Editing a Minibinder Against a Secreted Caldimonas Protein

A tryptophan juts from a beta strand of the target, with a second tryptophan just two positions along. The target is a secreted protein from Caldimonas with a PEP-CTERM sorting signal, and the site takes in these rings, further aromatic residues on nearby strands, and a hydrophobic helix near the C-terminus.

Target sequence: MFLRTLLVAAATWAAGVAHAATCTSPSFSLGALPGDTPVTFSGTCTGGSGGHDDPDRSFVSYYTFTLTDPVSWLWGQLALHPVRDLHPDSPTRGSFLSGLSIDLISLIRGGIETAIGTGFGIARAERASFYAADLDPGDYTLAIYGSNIGLTQPGHYDATMGVSYVAHAPEPETYALMGLGLIAVAAVARRRRGSR

Starting binder sequence: MDLKEFIKLYKQFKKEYKEFKKYKKEFLKTVKDKNDKKYLFYKSLNEKQTIKYGVVIFFGYHGIQNGNKQLEFLKIVLAL

Predicted complex (target, then binder):
Amino acid sequence: MFLRTLLVAAATWAAGVAHAATCTSPSFSLGALPGDTPVTFSGTCTGGSGGHDDPDRSFVSYYTFTLTDPVSWLWGQLALHPVRDLHPDSPTRGSFLSGLSIDLISLIRGGIETAIGTGFGIARAERASFYAADLDPGDYTLAIYGSNIGLTQPGHYDATMGVSYVAHAPEPETYALMGLGLIAVAAVARRRRGSR
Amino acid sequence: MDLKEFIKLYKQFKKEYKEFKKYKKEFLKTVKDKNDKKYLFYKSLNEKQTIKYGVVIFFGYHGIQNGNKQLEFLKIVLAL
């Protein structure tokens, strides 16, 4: 009886830690990023229990890559591929059968972690996006923090990440479109503030 | 791209950017844990950074599978 009581208490403690979600990928090493073509990667996430915000549903995945030259901007996004329970009579109608929630996306370099993105609309669980500007050459780690929110099936994401190296100056016609873009942004900002 | 294509993408972006700003505003008002990583990220964005982040979201919904014009639009907005 005493030994069984200790095992139950130990299993309760270990169960909280042991239920953390884990993601696998074909590769966590992305190599040197090309400037012309975005790279792609993916993850399959399993494990975890409890409610959507339960810490034992959480995961982190680390992808390594190299920037060979100074970068003006780095951008990316994840497609999360949710599957909802839409059956009219299901006790779990409206919940995710499969799905991921992304809490944070960050860059790590030299032991310093910088937040660069997050998920959009946790109730939709459809996308996460990130961007960073003015990056030095070197070795980087992309950290993806999230939760496996699906009830019955693994979660999945497909990711795309691109960079623009400083050595690639914009085309002349792009400068004209930048001028038009500034006008459009100013108009959106003016209307947002309710001005007439 | 030409001006007509830019205006078409701008109108699509403007509509979806409005939805993103509504989501961001509602999230910032309703989050209980002020140490939440998503809260801290969204709170850190100024107006220019919010627009740039919004165009990355827009590209994710329309551009990854559908063509170089959405990528060109993304690059233009990020360069501003």

The binder has 80 residues in four helices. Helices 2 and 3 lie against the target's strands, while helices 1 and 4 reach both the strands and the target's helix. Each mutant is made from the working design, the best so far, and compared with it. All structures and effects described here come from computation, with no experimental measurement.

The first mutant combines valine 31 to tyrosine with leucine 71 to glutamate. Val31 sits in a loop with no lasting target contact, and Leu71, in helix 4, rests against target Trp75. The pair is predicted to improve binding. The binder shifts, and Glu71 forms a hydrogen bond to target Ser164, while binder Lys38 gains a salt bridge to target Asp103. Tyr31 stays out of steady contact, so the glutamate, which can accept hydrogen bonds as leucine cannot, is the likelier cause, though neither edit is tested alone. Both enter the working design.

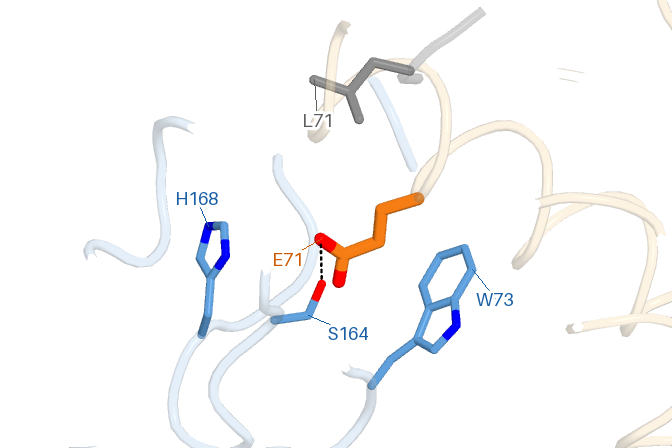
Leucine 71 to glutamate, with the old binder laid onto the new pose, the old side chain gray, the new one orange, and target Trp73, Ser164 and His168 blue. The close-ups each come from a single predicted structure, whose polar contacts are dashed; the description keeps to bonds found in a majority of the models.

Phenylalanine 20 to leucine alters a helix 1 residue that only grazes target Phe120. The predicted effect is neutral, and the working design stays as it is. Leu20 makes no lasting contact, which suggests that the glancing meeting of the two rings contributes little.

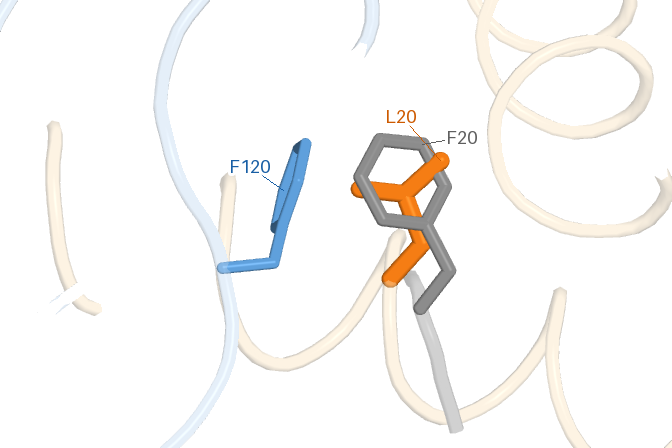
Phenylalanine 20 to leucine, shown with target Phe120.

Glycine 67 to proline falls at the start of helix 4, where the glycine lightly brushes target Trp75. This edit is predicted to weaken binding greatly and is dropped. Pro67 lies against target Pro38 and Trp75, but binder Gln65 loses target Thr160, and the salt bridge from binder Lys38 disappears. Proline restricts the backbone far more than glycine does, and the resulting strain may outweigh the added packing.

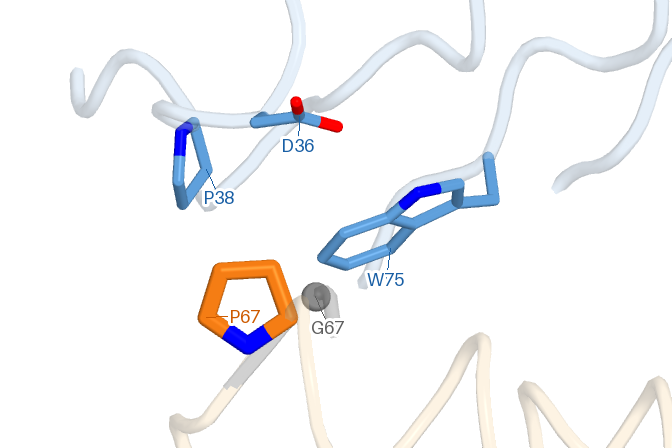
Glycine 67 to proline, with target Asp36, Pro38 and Trp75.

The next mutant pairs glutamine 49 to isoleucine with leucine 74 to tryptophan. Gln49, in helix 3, contacts target Tyr131, and Leu74, in helix 4, contacts target Trp73. The predicted effect is strongly negative, and neither edit is kept. The binder can no longer be placed reliably on the target, so there are no new contacts to read. A bulky tryptophan may crowd the target's own tryptophans, but the loss of the glutamine could also be responsible.

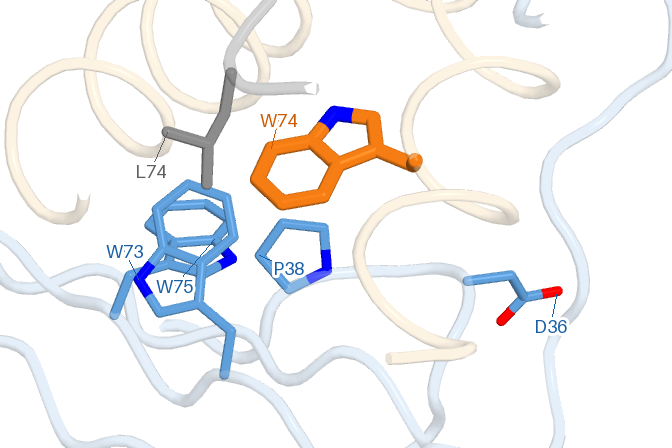
Leucine 74 to tryptophan, laid onto the earlier pose, with target Pro38, Trp73 and Trp75.

Phenylalanine 20 to tyrosine comes together with phenylalanine 41 to histidine. Phe20 skims target Phe120, whereas Phe41, in helix 2, covers target Ala115, Ile116 and Gly117. The mutant is predicted to impair binding severely and is set aside. No dependable bound arrangement emerges. Histidine is smaller and more polar than phenylalanine and probably covers this nonpolar stretch poorly, although the new hydroxyl at position 20 cannot be cleared of blame.

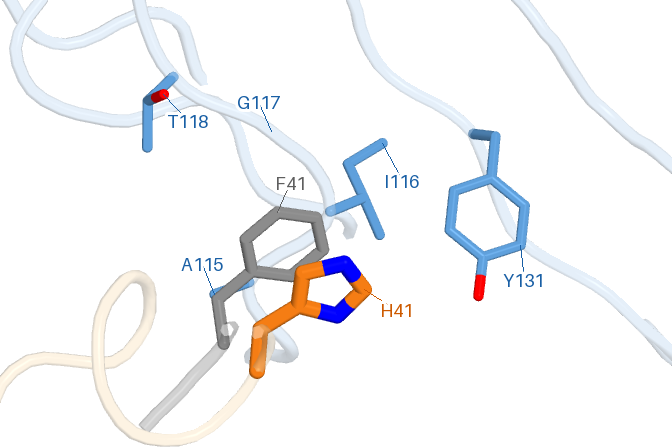
Phenylalanine 41 to histidine, laid onto the earlier pose, with target Ala115 through Thr118 and Tyr131.

Another mutant joins lysine 37 to tryptophan with glutamine 70 to isoleucine. Lys37, in helix 2, leans on target Leu104 and forms a salt bridge with target Glu113. Gln70, in helix 4, touches target Trp73 and Trp75. Together the edits are predicted to weaken binding sharply, and they are discarded. The binder's position becomes uncertain. Tryptophan cannot make the salt bridge, and isoleucine replaces a flexible amide with a branched hydrocarbon, so either change could account for the loss.

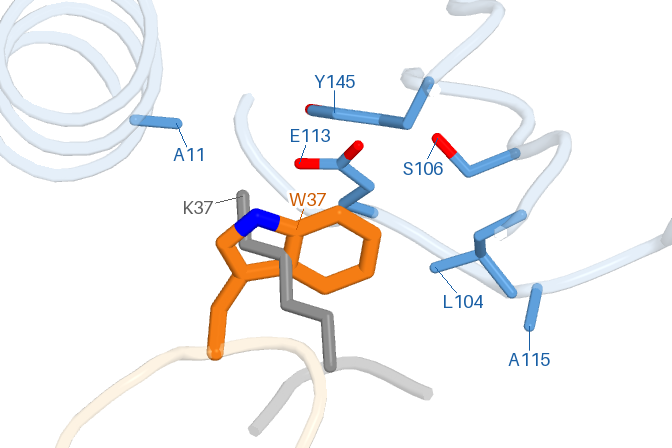
Lysine 37 to tryptophan, with target Leu104, Glu113, Ala115 and Tyr145.

Phenylalanine 6 to lysine is then combined with glutamine 70 to valine. Phe6, in helix 1, just reaches Gly181 on the target's helix, and Gln70 lies against the target's tryptophan pair. The predicted effect is negative, so the working design is unchanged. In a shifted pose, Lys6 finds no steady partner, and Val70 keeps target Trp73 but loses Trp75. A charge probably suits the hydrophobic helix poorly, and valine may be too short to span both rings, but the two effects cannot be separated.

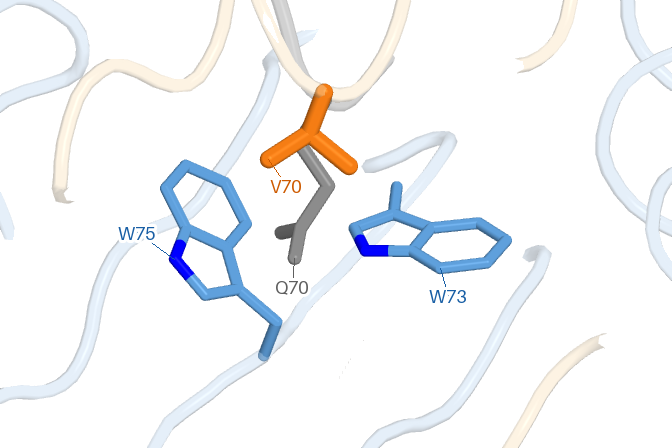
Glutamine 70 to valine, with target Trp73 and Trp75.

Isoleucine 76 to valine takes one carbon from a helix 4 side chain that sits against target Leu177 and Met178. The edit is predicted to strengthen binding greatly, and it joins the working design. Val76 keeps the same partners, and the differences appear elsewhere. Binder Gln70 gains a hydrogen bond to target Trp73, binder Gln65 meets target Trp75, and binder Val56 meets target Tyr131, although the Lys38 salt bridge and a hydrogen bond from binder Tyr42 to target Thr118 are lost. A plausible reading is that the smaller, still hydrophobic side chain lets neighboring parts of the binder settle against the target's aromatic residues.

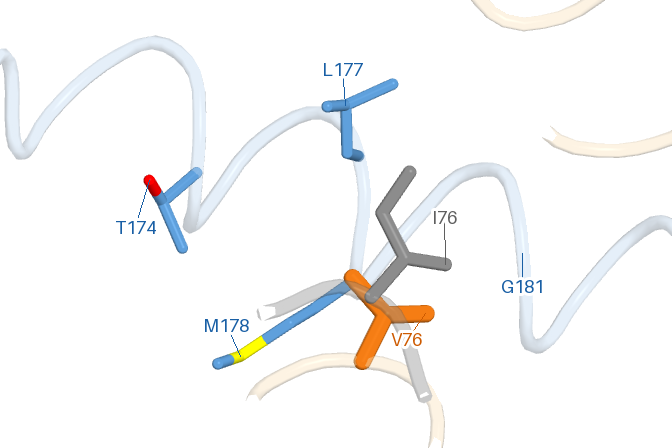
Isoleucine 76 to valine, with target Thr174, Leu177, Met178 and Gly181.

The following mutant carries glutamate 19 to phenylalanine and asparagine 66 to leucine. Glu19, in helix 1, has no regular target partner, and Asn66, in the loop before helix 4, makes only marginal contact with target Trp75. The predicted effect is strongly negative, and both edits are left behind. No trustworthy pose results, and the old contacts do not explain why. The cause may lie within the binder, since asparagine often supports turns and both edits replace polar groups with greasy ones.

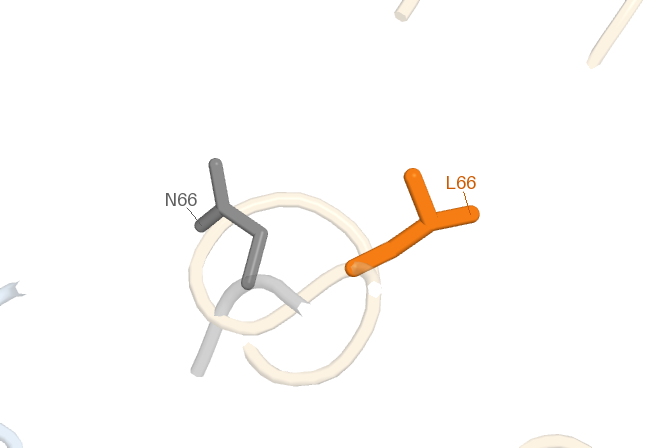
Asparagine 66 to leucine, with no target residue near enough to be drawn.

Tyrosine 10 to methionine changes a helix 1 residue whose ring rests on target Val185. It is predicted to impair binding greatly and is not adopted. The model finds no convincing placement for this mutant. Methionine is hydrophobic too, so the position seems to need something more, perhaps the breadth and stiffness of a ring or its hydroxyl.

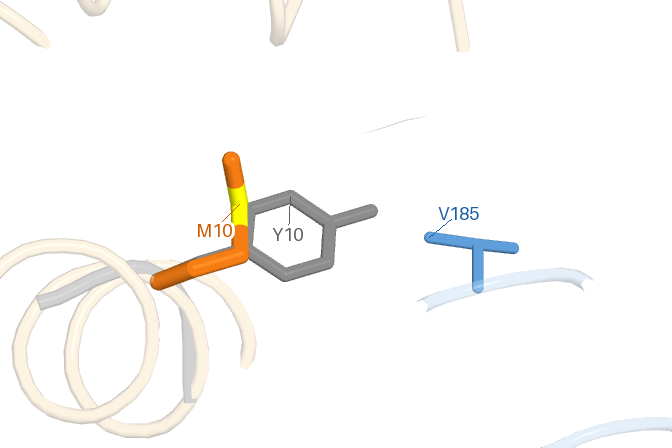
Tyrosine 10 to methionine, laid onto the earlier pose, with target Val185.

One helical turn away, phenylalanine 6 to isoleucine replaces a ring that now lies on target Gly181. This mutant is predicted to weaken binding by a wide margin and is rejected. Ile6 holds no steady contact, the binder shifts, and its Leu3 and Ile7 lose target Leu180 and Ala184, respectively. Glycine leaves a hollow in a helix surface that a flat ring can fill. Neither isoleucine nor the earlier lysine keeps that contact, which suggests that shape matters here as well as hydrophobicity.

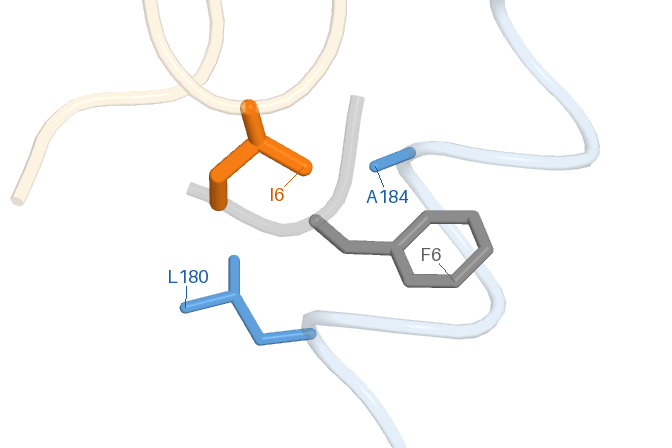
Phenylalanine 6 to isoleucine, with the old binder laid onto the new pose and target Leu180 and Ala184 shown.

Phenylalanine 41 to aspartate acts on the helix 2 ring that now spans target Ala115 through Thr118. The predicted effect is large and negative, and Phe41 stays. The mutant has no reliable bound pose. A short, charged side chain would leave the strand uncovered and would be costly to bury without a partner.

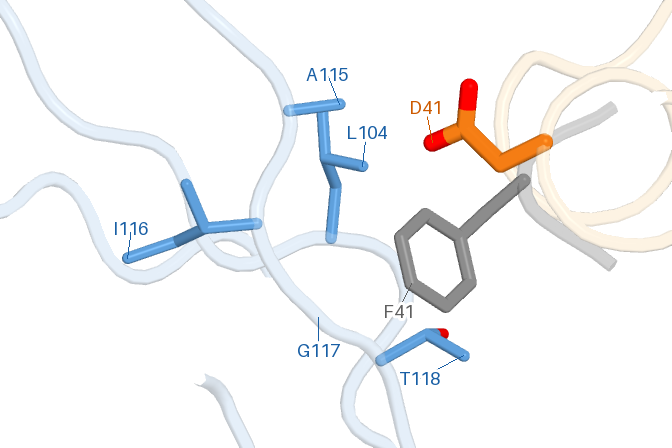
Phenylalanine 41 to aspartate, laid onto the earlier pose, with target Leu104 and Ala115 through Thr118.

Phenylalanine 41 to serine puts a small, uncharged residue in place of the ring on that same stretch of strand. It is predicted to impair binding severely and is also dropped. Again the complex cannot be modelled with confidence. Charge alone therefore seems not to be the problem. Histidine, aspartate and serine are all smaller and more polar than phenylalanine, which points to a need for broad nonpolar cover.

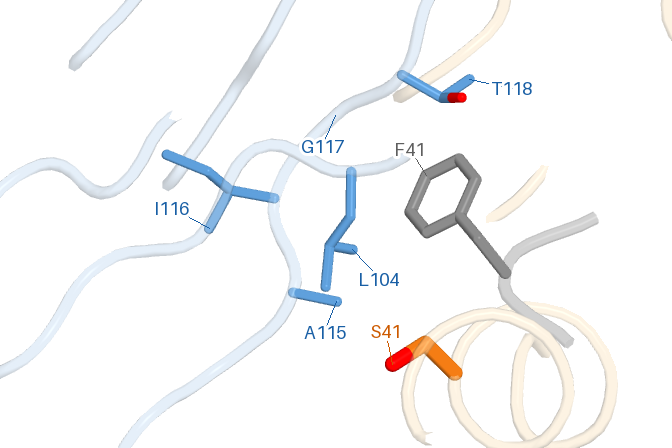
Phenylalanine 41 to serine, with target Leu104 and Ala115 through Thr118.

Leucine 3 to arginine is paired with lysine 38 to histidine. Leu3, in helix 1, touches target Leu180, and Lys38, in helix 2, touches target Thr118. Predicted binding is essentially unchanged, and the edits are not carried forward. Arg3 lies along target Leu177 and Leu180, while His38 forms a hydrogen bond to target Thr118 and contacts target Arg124. The hydrocarbon stem of arginine can probably stand in for leucine, and the added contacts bring no evident net gain.

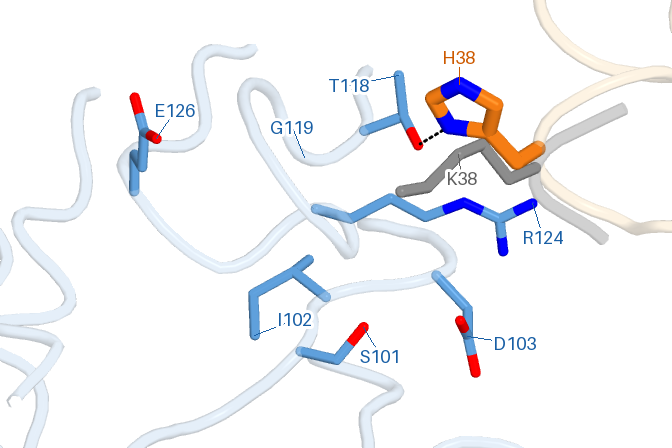
Lysine 38 to histidine, with target Asp103, Thr118, Gly119 and Arg124.

Glutamate 72 to leucine comes with leucine 80 to tryptophan. Glu72, in helix 4, touches target Thr174 and sits near the like charge of target Glu173. Leu80, at the binder's end, contacts target Leu182 and Val185. The mutant is predicted to weaken binding greatly and is set aside. The binder adopts a different pose, with Leu72 against target Pro170 and Met178, and Trp80 against target Val185 alone. Removing a repulsion sounds helpful, but either new hydrophobic side chain may favor an arrangement that fits less well overall.

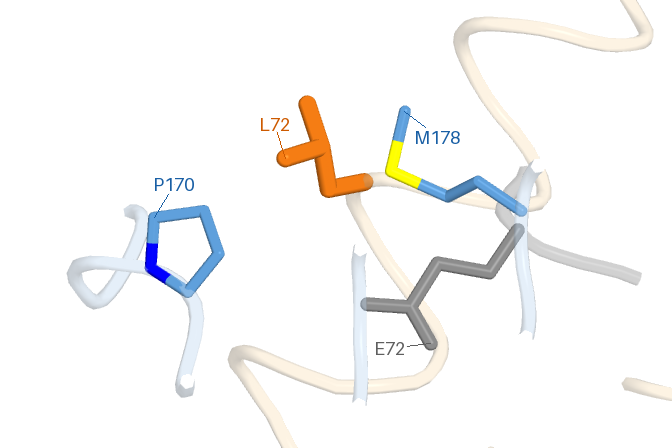
Glutamate 72 to leucine, with the old binder laid onto the new pose and target Pro170 and Met178 shown.

Isoleucine 57 to tyrosine is combined with glutamine 70 to methionine. Ile57, in helix 3, presses on target Phe120, while Gln70 forms a hydrogen bond to target Trp73 and rests on Trp75. The predicted effect is strongly negative, and the working design stands. Tyr57 still meets target Phe120 and Met70 touches both tryptophans, but the hydrogen bond is gone, as are contacts from binder Leu3, Ile7 and Gln65. Every mutant with a nonpolar replacement for Gln70 fares worse, which hints that its amide matters. Each also carries a second edit, however, and here the bulkier tyrosine could be displacing the binder.

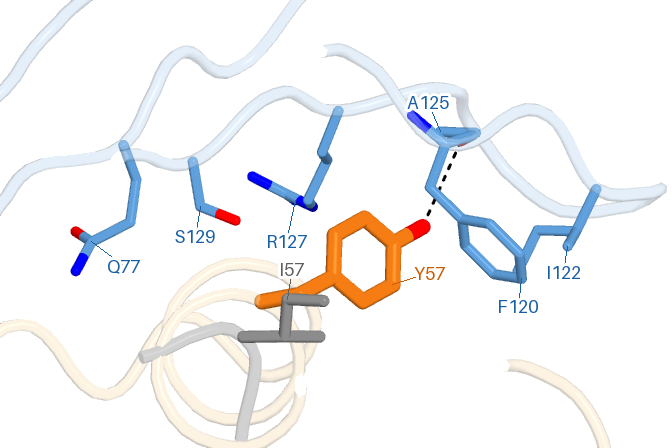
Isoleucine 57 to tyrosine, with target Gln77, Phe120, Arg127 and Ser129.

The best design overall thus carries valine 31 to tyrosine, leucine 71 to glutamate and isoleucine 76 to valine. Together these edits are predicted to improve binding greatly over the start, and the interface is modelled with confidence.

Final binder sequence: MDLKEFIKLYKQFKKEYKEFKKYKKEFLKTYKDKNDKKYLFYKSLNEKQTIKYGVVIFFGYHGIQNGNKQEEFLKVVLAL

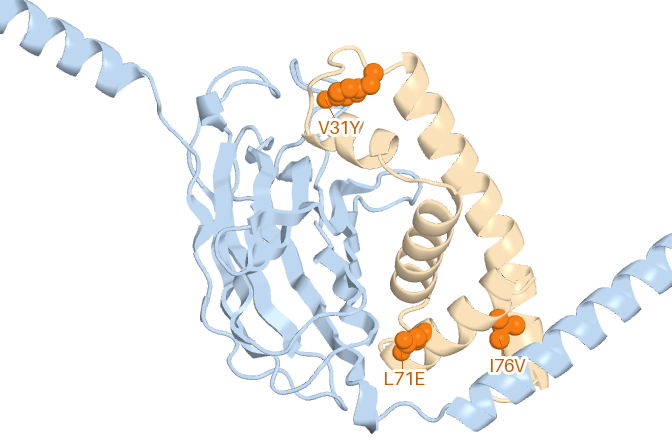
The whole final complex, with the target pale blue, the binder pale orange, and the side chains that differ from the start as orange spheres.

On this target's strands, the predictions favor aromatic cover, most clearly binder Phe41 over target Ala115 through Thr118. Beside it, binder Tyr42 and Tyr53 form hydrogen bonds to the target's backbone, and binder Ile57 and Tyr61 meet target Phe120, though none of these is edited alone. Along the target's helix, they favor rings at binder positions 6 and 10, facing target Gly181 and Val185, and a compact valine at position 76 against target Leu177 and Met178. Around the tryptophans they lean toward polar side chains, with binder Gln70 bonded to target Trp73 and binder Glu71 to target Ser72 in the final model, although that evidence comes from paired edits.

Binder positions 3, 20 and 38 appear to allow some variation. The predictions disfavor small or polar residues at position 41, loss of the rings at positions 6 and 10, and proline at position 67. Less certainly, they also argue against adding bulk or hydrophobicity in and around helix 4, where the largest predicted gain comes from making a side chain smaller.